Side-chain swaps in a minibinder against ribose-5-phosphate isomerase B

This site on ribose-5-phosphate isomerase B poses a problem of mixed chemistry. A helix runs into an acidic loop, with nonpolar side chains and basic residues nearby, so a binder must cover the nonpolar surface while compensating the polar groups that it takes out of water. All structures and effects on binding described here are computed predictions, not measurements.

The target sequence is: MKIALGSDHGGFNLKNLIIDHLKQKGIECEDLGCHSTDSCDYPEFGLKVAKAVKSKEYDFGIIVCGTGIGISIAANKVPGIRAAHCTDSFTARATRQHNNSNILALGERITGPSIALDIVDAFLSTDFEGGRHEKRVNMIEEIEKEYLK

The starting minibinder, of 94 residues, is: GLSPREQLRIAIELLEFIEEELPGKVTPTLRYAYNLATRRAREAPEITEDHVERARSDLRGFIRRLPEEDRRRLERYAAERSPEAAELVRELAR

Here is the predicted structure of the unmutated complex.
Amino acid sequence: MKIALGSDHGGFNLKNLIIDHLKQKGIECEDLGCHSTDSCDYPEFGLKVAKAVKSKEYDFGIIVCGTGIGISIAANKVPGIRAAHCTDSFTARATRQHNNSNILALGERITGPSIALDIVDAFLSTDFEGGRHEKRVNMIEEIEKEYLK
Amino acid sequence: GLSPREQLRIAIELLEFIEEELPGKVTPTLRYAYNLATRRAREAPEITEDHVERARSDLRGFIRRLPEEDRRRLERYAAERSPEAAELVRELAR
């Protein structure tokens, strides 16, 4: 399993905590930035992770900003990407099971460290169910083909 | 009934069998699930019902997508291990 991670300055510390957590589990991680707490723009790092996951080089992406919302909006502009903003383990499992989400988004100002690591574990340990859910994911991909270039 | 720790151990045994005997069917997420379950069984001072339900949920998704031949192999293994393991596989296969 190989994970691409990204954040703006508002998610920098939580991103590093997640990297440490995954490294302790022997998971290969790549930190695509940002690399400091200096002010930076979340769309750049949402895009970097989205492109990495789209290339199929990485199994999943994890993106973090202050709320998790802005960076997820940016990532979702890349066709083939389904970034899910999660605040609990139930939604992390559900988005994997039903939406085949390939990027997890977290907010450092929203989610405490222990709960964030639980969300990461729930997301990375859950398989897509397929079946009728695959049809709906395909419908999302059709929307992308029509409205995103 | 079985304690949460005993239930988690059964789930781990089933995940281990799948990884060893059905290797073409293991996904990266199932491997992550197996590693989480084994770490919790080894390190956690108390096993909760939530720990057990997470392992069961991961198994359920996998078992339901198994080809019939592979599911029968898992069922035979579970029956050889314990009545509780056999019941778990039947429940999750529904």
């Amino acid at each position: 399993m190989k994970i691409a991670l990204g954040s703006d300055h508002g998610g920098f510390n939580l991103k590093n905590l997640i990297i440490d957590h995954l490294k302790q589990k022997g998971i290969e991680c790549e930190d695509l930035g940002c690399h400091s707490t200096d002010s930076c723009d979340y769309p750049e790092f949402g895009l970097k992770v989205a492109k990495a996951v789209k290339s199929k080089e990485y199994d999943f992406g994890i993106i973090v900003c202050g709320t998790g919302i802005g960076i997820s909006i940016a990532a979702n502009k890349v066709p083939g990407i389904r970034a899910a903003h999660c605040t609990d383990s139930f939604t992390a499992r559900a988005t994997r099971q039903h939406n085949n989400s390939n990027i997890l988004a977290l907010g450092e100002r929203i989610t405490g460290p222990s709960i964030a690591l639980d969300i990461v574990d729930a997301f990375l340990s859950t398989d897509f169910e397929g079946g009728r859910h695959e049809k709906r994911v395909n419908m999302i991909e059709e929307i992308e083909k029509e409205y995103l270039k | 009934g079985l304690s949460p720790r005993e239930q988690l151990r059964i789930a781990i045994e089933l995940l281990e069998f799948i990884e060893e005997e059905l290797p073409g069917k293991v996904t990266p997420t199932l491997r992550y699930a197996y590693n989480l379950a084994t770490r919790r069984a080894r390190e956690a001072p108390e096993i909760t019902e939530d720990h057990v339900e997470r392992a069961r949920s991961d198994l359920r998704g996998f078992i339901r997508r198994l080809p019939e031949e592979d599911r029968r192999r898992l069922e035979r293994y579970a029956a050889e291990r314990s009545p509780e393991a056999a019941e778990l596989v039947r429940e999750l296969a529904r």

The binder meets the site mainly through its second and third helices. On helix 2, P28 rests against target M1, T29 against target F60 and its neighbours, and Y32 among target residues that include L22, I27 and L124. Helix 3 presents R54 near target R93, and R65 to the acidic loop. Every swap is in the binder, and each variant is built on and compared with the incumbent, the best design so far.

The first variant, R to V at position 65, is predicted to weaken binding greatly. The arginine forms a salt bridge with target D127 and a hydrogen bond to the backbone of target F128. A short, nonpolar valine side chain can supply neither, which probably explains why the variant cannot be placed reliably on the target.

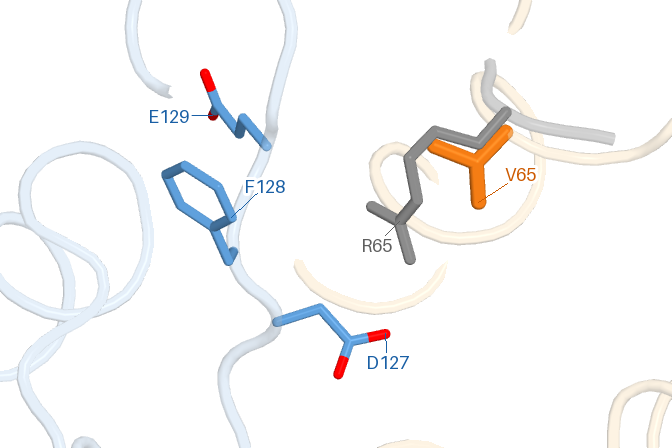
R to V at position 65 is overlaid on the incumbent's pose, with the old side chain gray, the new one orange, and target D127, F128 and E129 blue. These views use one predicted model apiece and draw its polar contacts as dashes; the text goes by what most predictions agree on, which may be fewer bonds.

Combining T to N at position 29 with R to Q at position 54 gives a variant that ranks far lower. In the incumbent, T29 lies against target F60, L124, S125 and T126 and hydrogen-bonds to target D127, while binder R54 sits near the like charge of target R93. The variant has no dependable pose, so contacts cannot explain the drop, and neither swap can be blamed alone.

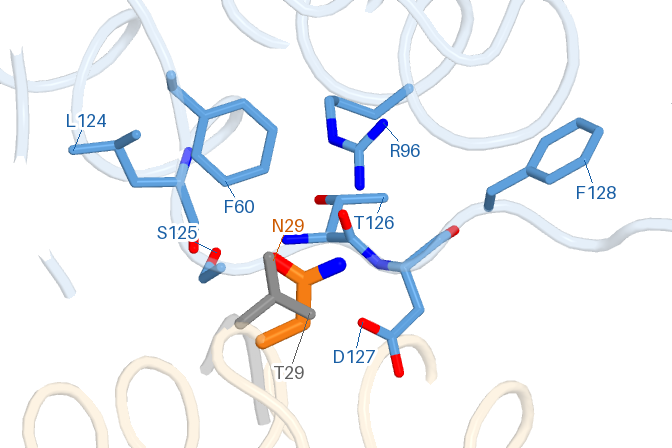
T to N at position 29 is overlaid on the incumbent's pose, near target F60, L124, S125 and D127.

With T to N at position 29 and D to Q at position 58, the modelled interaction gets stronger. Binder N29 keeps the threonine's packing partners and touches target D127, but its hydrogen bond now goes to the backbone of target L124. On helix 3, D58 only grazes target S125 and T126, whereas Q58 packs against that serine and hydrogen-bonds to it. Binder R54 also gains a salt bridge with target D118. Removing a negative charge near an acidic stretch may help, although the swaps are not tested separately. Both are carried forward.

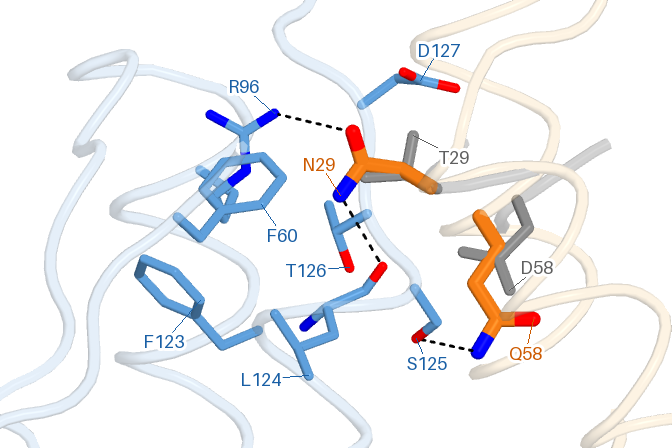
T to N at position 29 and D to Q at position 58 are shown with target F60, L124, S125, T126 and D127.

R to Y at position 54, together with R to W at position 65, is expected to reduce affinity sharply. The incumbent's R54 hydrogen-bonds to target S89 and pairs with target D118, and its R65 engages target D127 and F128. Neutral aromatic rings cannot replace those salt bridges, and no trustworthy pose emerges. Given the valine result, losing R65 may be enough, which leaves the tyrosine's share unknown.

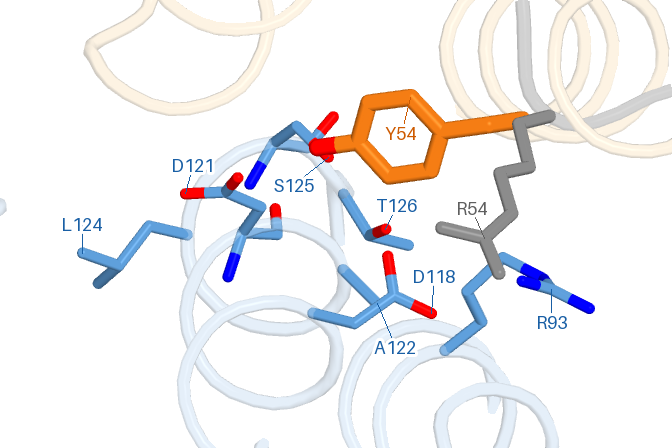
R to Y at position 54 is overlaid on the incumbent's pose, beside target R93, D118, A122 and S125.

Swapping Y to W at position 32 makes the modelled interaction much weaker. This helix 2 tyrosine nestles among target M1, L22, K25, I27, L124 and S125, and both touches and hydrogen-bonds to target D121. Tryptophan is also aromatic, but it is bulkier and has no hydroxyl. With no reliable pose to inspect, poor fit and a lost hydrogen bond remain inferences.

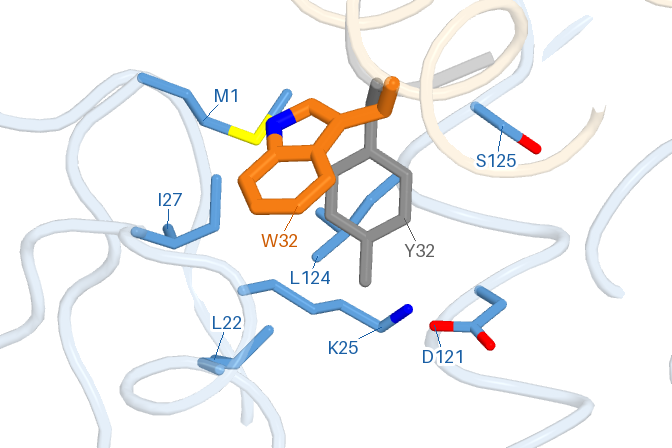
Y to W at position 32 is overlaid on the incumbent's pose, among target M1, L22, I27, D121 and L124.

Y to S at position 32 ranks far below the incumbent, and its placement on the target is uncertain. Serine retains a hydroxyl, but without the ring it is probably too short to reach target D121 or to cover target L22, I27 and L124. Keeping a functional group does little if it is no longer held in the same place.

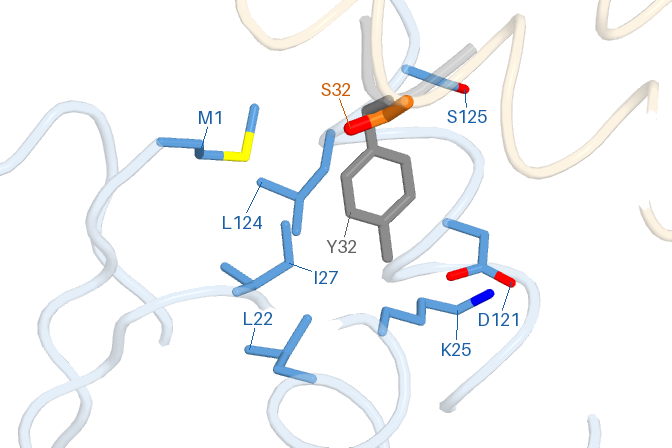
Y to S at position 32 is overlaid on the incumbent's pose, with target L22, K25, I27, D121 and L124.

The next variant carries N to Y at position 29 and is predicted to weaken binding severely. The asparagine fits against target F60 while bonding to the backbone of target L124, which suggests a close approach between the chains. A tyrosine ring plausibly needs more room than this spot offers, though the variant yields no firm pose to confirm it.

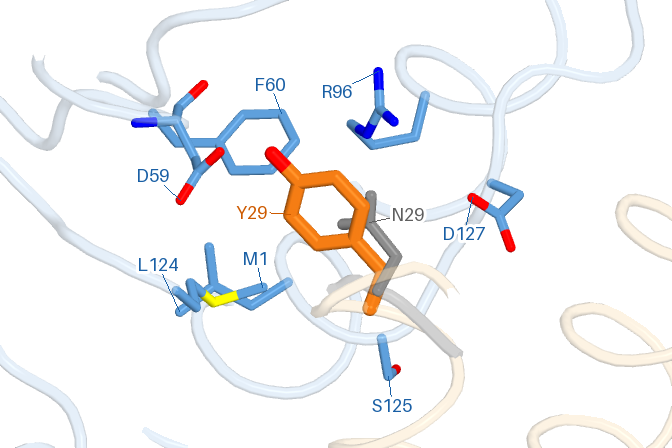
N to Y at position 29 is overlaid on the incumbent's pose, near target D59, F60, R96 and L124.

Q to A at position 58 is expected to enhance affinity. The glutamine's hydrogen bond and packing with target S125 disappear, and alanine only brushes target S125 and D127. Elsewhere, binder R54 gains packing against target R93, and binder N29 loses its contact with target S125. These contacts do not readily explain the gain. One possibility is that a small, helix-favoring residue is worth more here than a hydrogen bond that requires immobilizing a flexible side chain. This variant becomes the incumbent.

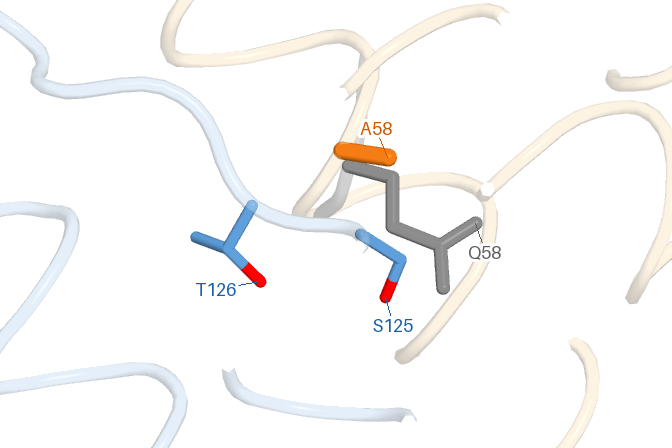
Q to A at position 58 is shown beside target S125 and T126.

Pairing R to A at position 54 with G to Y at position 61 leaves predicted binding about the same. Alanine gives up the arginine's bonds to target S89 and D118 and scarcely reaches target R93. The tyrosine lies against target D127, where glycine makes only marginal contact. Binder R40 gains salt bridges with target D118 and D121, binder R64 loses its bridge to target E129, and binder R65 trades packing against target F128 for a hydrogen bond to the backbone of target E129. Gains and losses may cancel, and neither swap is kept.

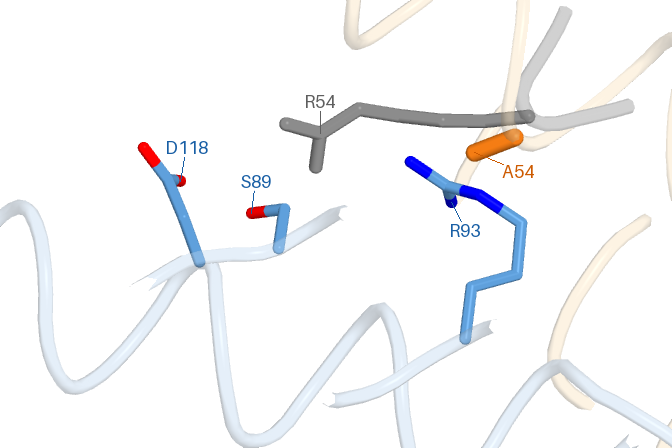
R to A at position 54 is shown with target S89, R93 and D118.

N to P at position 29 ranks about level with the incumbent. Proline loses the hydrogen bond and packing with target L124, but still meets target F60, T126 and D127 and adds target S125, while binder P28 picks up target D59. Compact shape therefore seems to matter more here than that particular hydrogen bond. The incumbent retains N29.

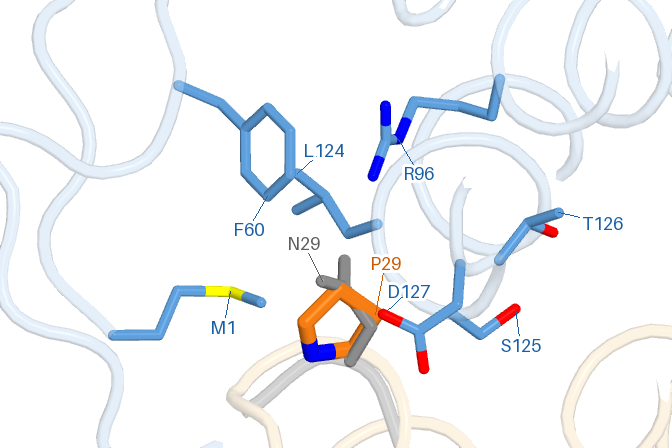
N to P at position 29 is shown among target F60, L124, S125, T126 and D127.

For Y to A at position 32, the expected reduction in affinity is large, and no convincing pose is found. A methyl group offers neither the ring's broad packing nor the hydrogen bond to target D121. Together with tryptophan and serine, this suggests that the site depends on tyrosine's combination of size, shape and polar tip.

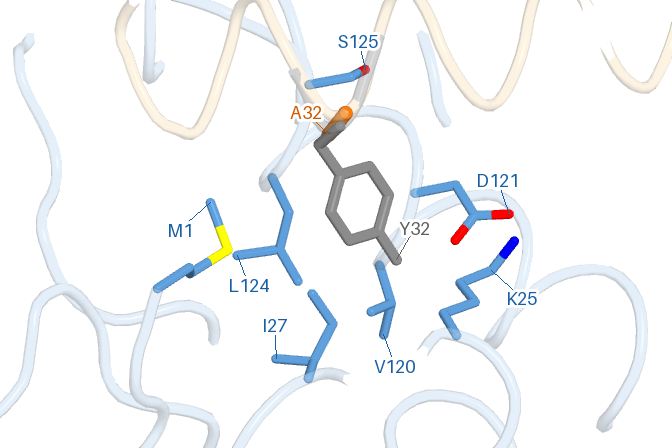
Y to A at position 32 is overlaid on the incumbent's pose, near target M1, I27, D121 and L124.

The modelled interaction gets weaker with D to Y at position 50. This helix 3 aspartate lies at the edge of contact with target R93. The tyrosine instead leans on target S89, and binder R54 loses its hydrogen bond to that serine. The new packing apparently fails to repay the lost bond, or the removal of a negative charge near two arginines.

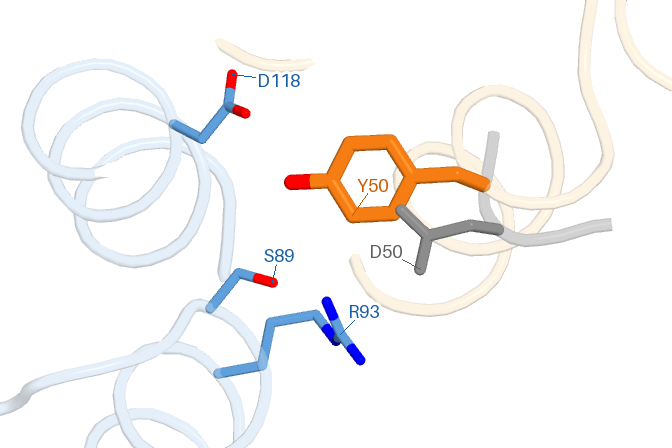
D to Y at position 50 is shown with target S89, R93 and D118.

A variant with L to R at position 30 and D to Q at position 50 ranks far lower. Binder L30 hardly meets target D127, whereas R30 packs against it and forms a salt bridge. Binder R40 also gains a bridge to target D121, and binder N29 regains target S125. However, Q50 makes no lasting contact, and binder R54 loses its contacts with target S89 and R93. Disengagement of this part of helix 3 may outweigh the added salt bridges, although neither swap is isolated.

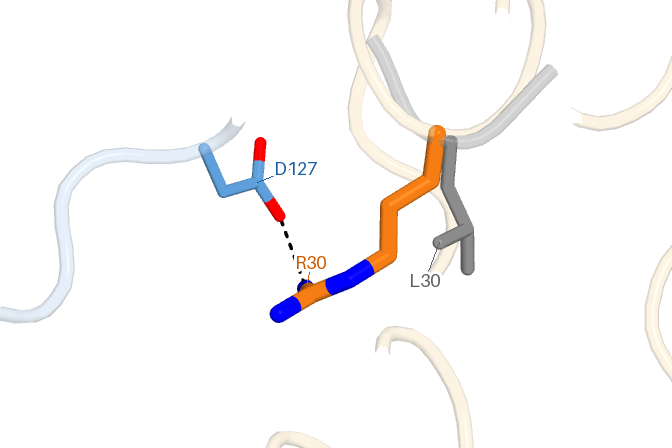
L to R at position 30 is shown next to target D127.

R to E at position 64 is predicted to weaken binding. The helix 3 arginine forms a salt bridge with target E129, which the glutamate only skims. Reversing the charge removes an attraction and probably adds repulsion from the acidic loop, so R64 stays.

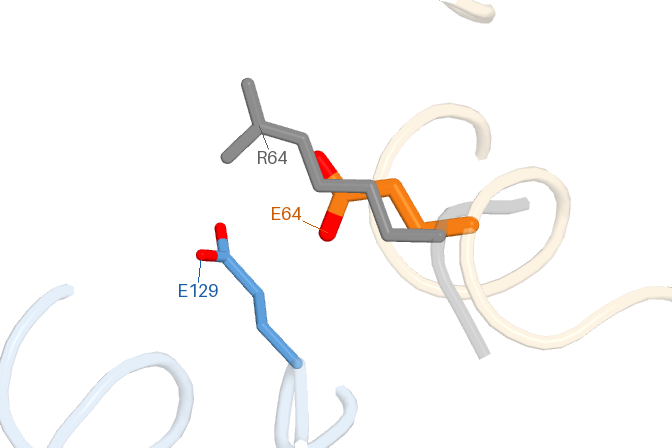
R to E at position 64 is shown next to target E129.

With R to Q at position 54 alone, the modelled interaction gets stronger. The arginine bonds to target S89 and D118, but holds its positive charge against target R93. Glutamine gives up those bonds, hydrogen-bonds to target R93, S125 and T126, and packs against target R93 and A122. Binder R65 shifts its packing from target F128 to target D127. A neutral amide can both donate and accept hydrogen bonds, which plausibly turns a repulsive neighbour into a partner. The same swap belongs to the much lower-ranked second variant, which differs from this one only in having D58 instead of A58, so its benefit appears to depend on the residue one helical turn away. The swap is kept.

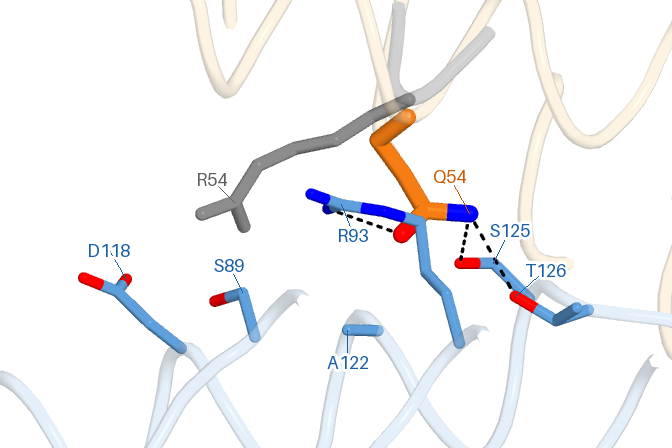
R to Q at position 54 is shown with target S89, R93, D118, A122, S125 and T126.

This variant is the best overall. It carries T to N at position 29, R to Q at position 54 and D to A at position 58, ranks far higher than the start, and has a confidently predicted interface.

Its sequence is: GLSPREQLRIAIELLEFIEEELPGKVTPNLRYAYNLATRRAREAPEITEDHVEQARSALRGFIRRLPEEDRRRLERYAAERSPEAAELVRELAR

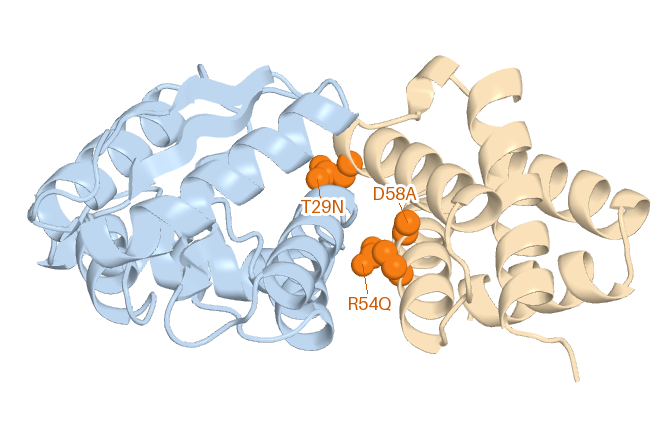
The final complex is shown with the target pale blue, the binder pale orange, and the side chains that differ from the start as orange spheres.

Against this target, the predictions favor a tyrosine at binder position 32, covering the patch around target L22, I27 and L124 and hydrogen-bonding to target D121. They favor a compact residue, such as asparagine or proline, at position 29 against target F60. The acidic loop is best met with positive charge, above all an arginine at position 65 for target D127 and the F128 backbone, and arginine is preferred to glutamate at position 64. Near target R93, the favored arrangement is glutamine at position 54 with alanine at 58, plus aspartate at 50, which forms a salt bridge with that arginine in the final model. The predictions argue against replacing binder Y32 or R65, putting a bulky ring at position 29 or 50, or leaving aspartate at 58 alongside Q54. They also caution against judging a swap by added bonds alone, since new salt bridges can accompany a lower rank and a lost hydrogen bond a higher one.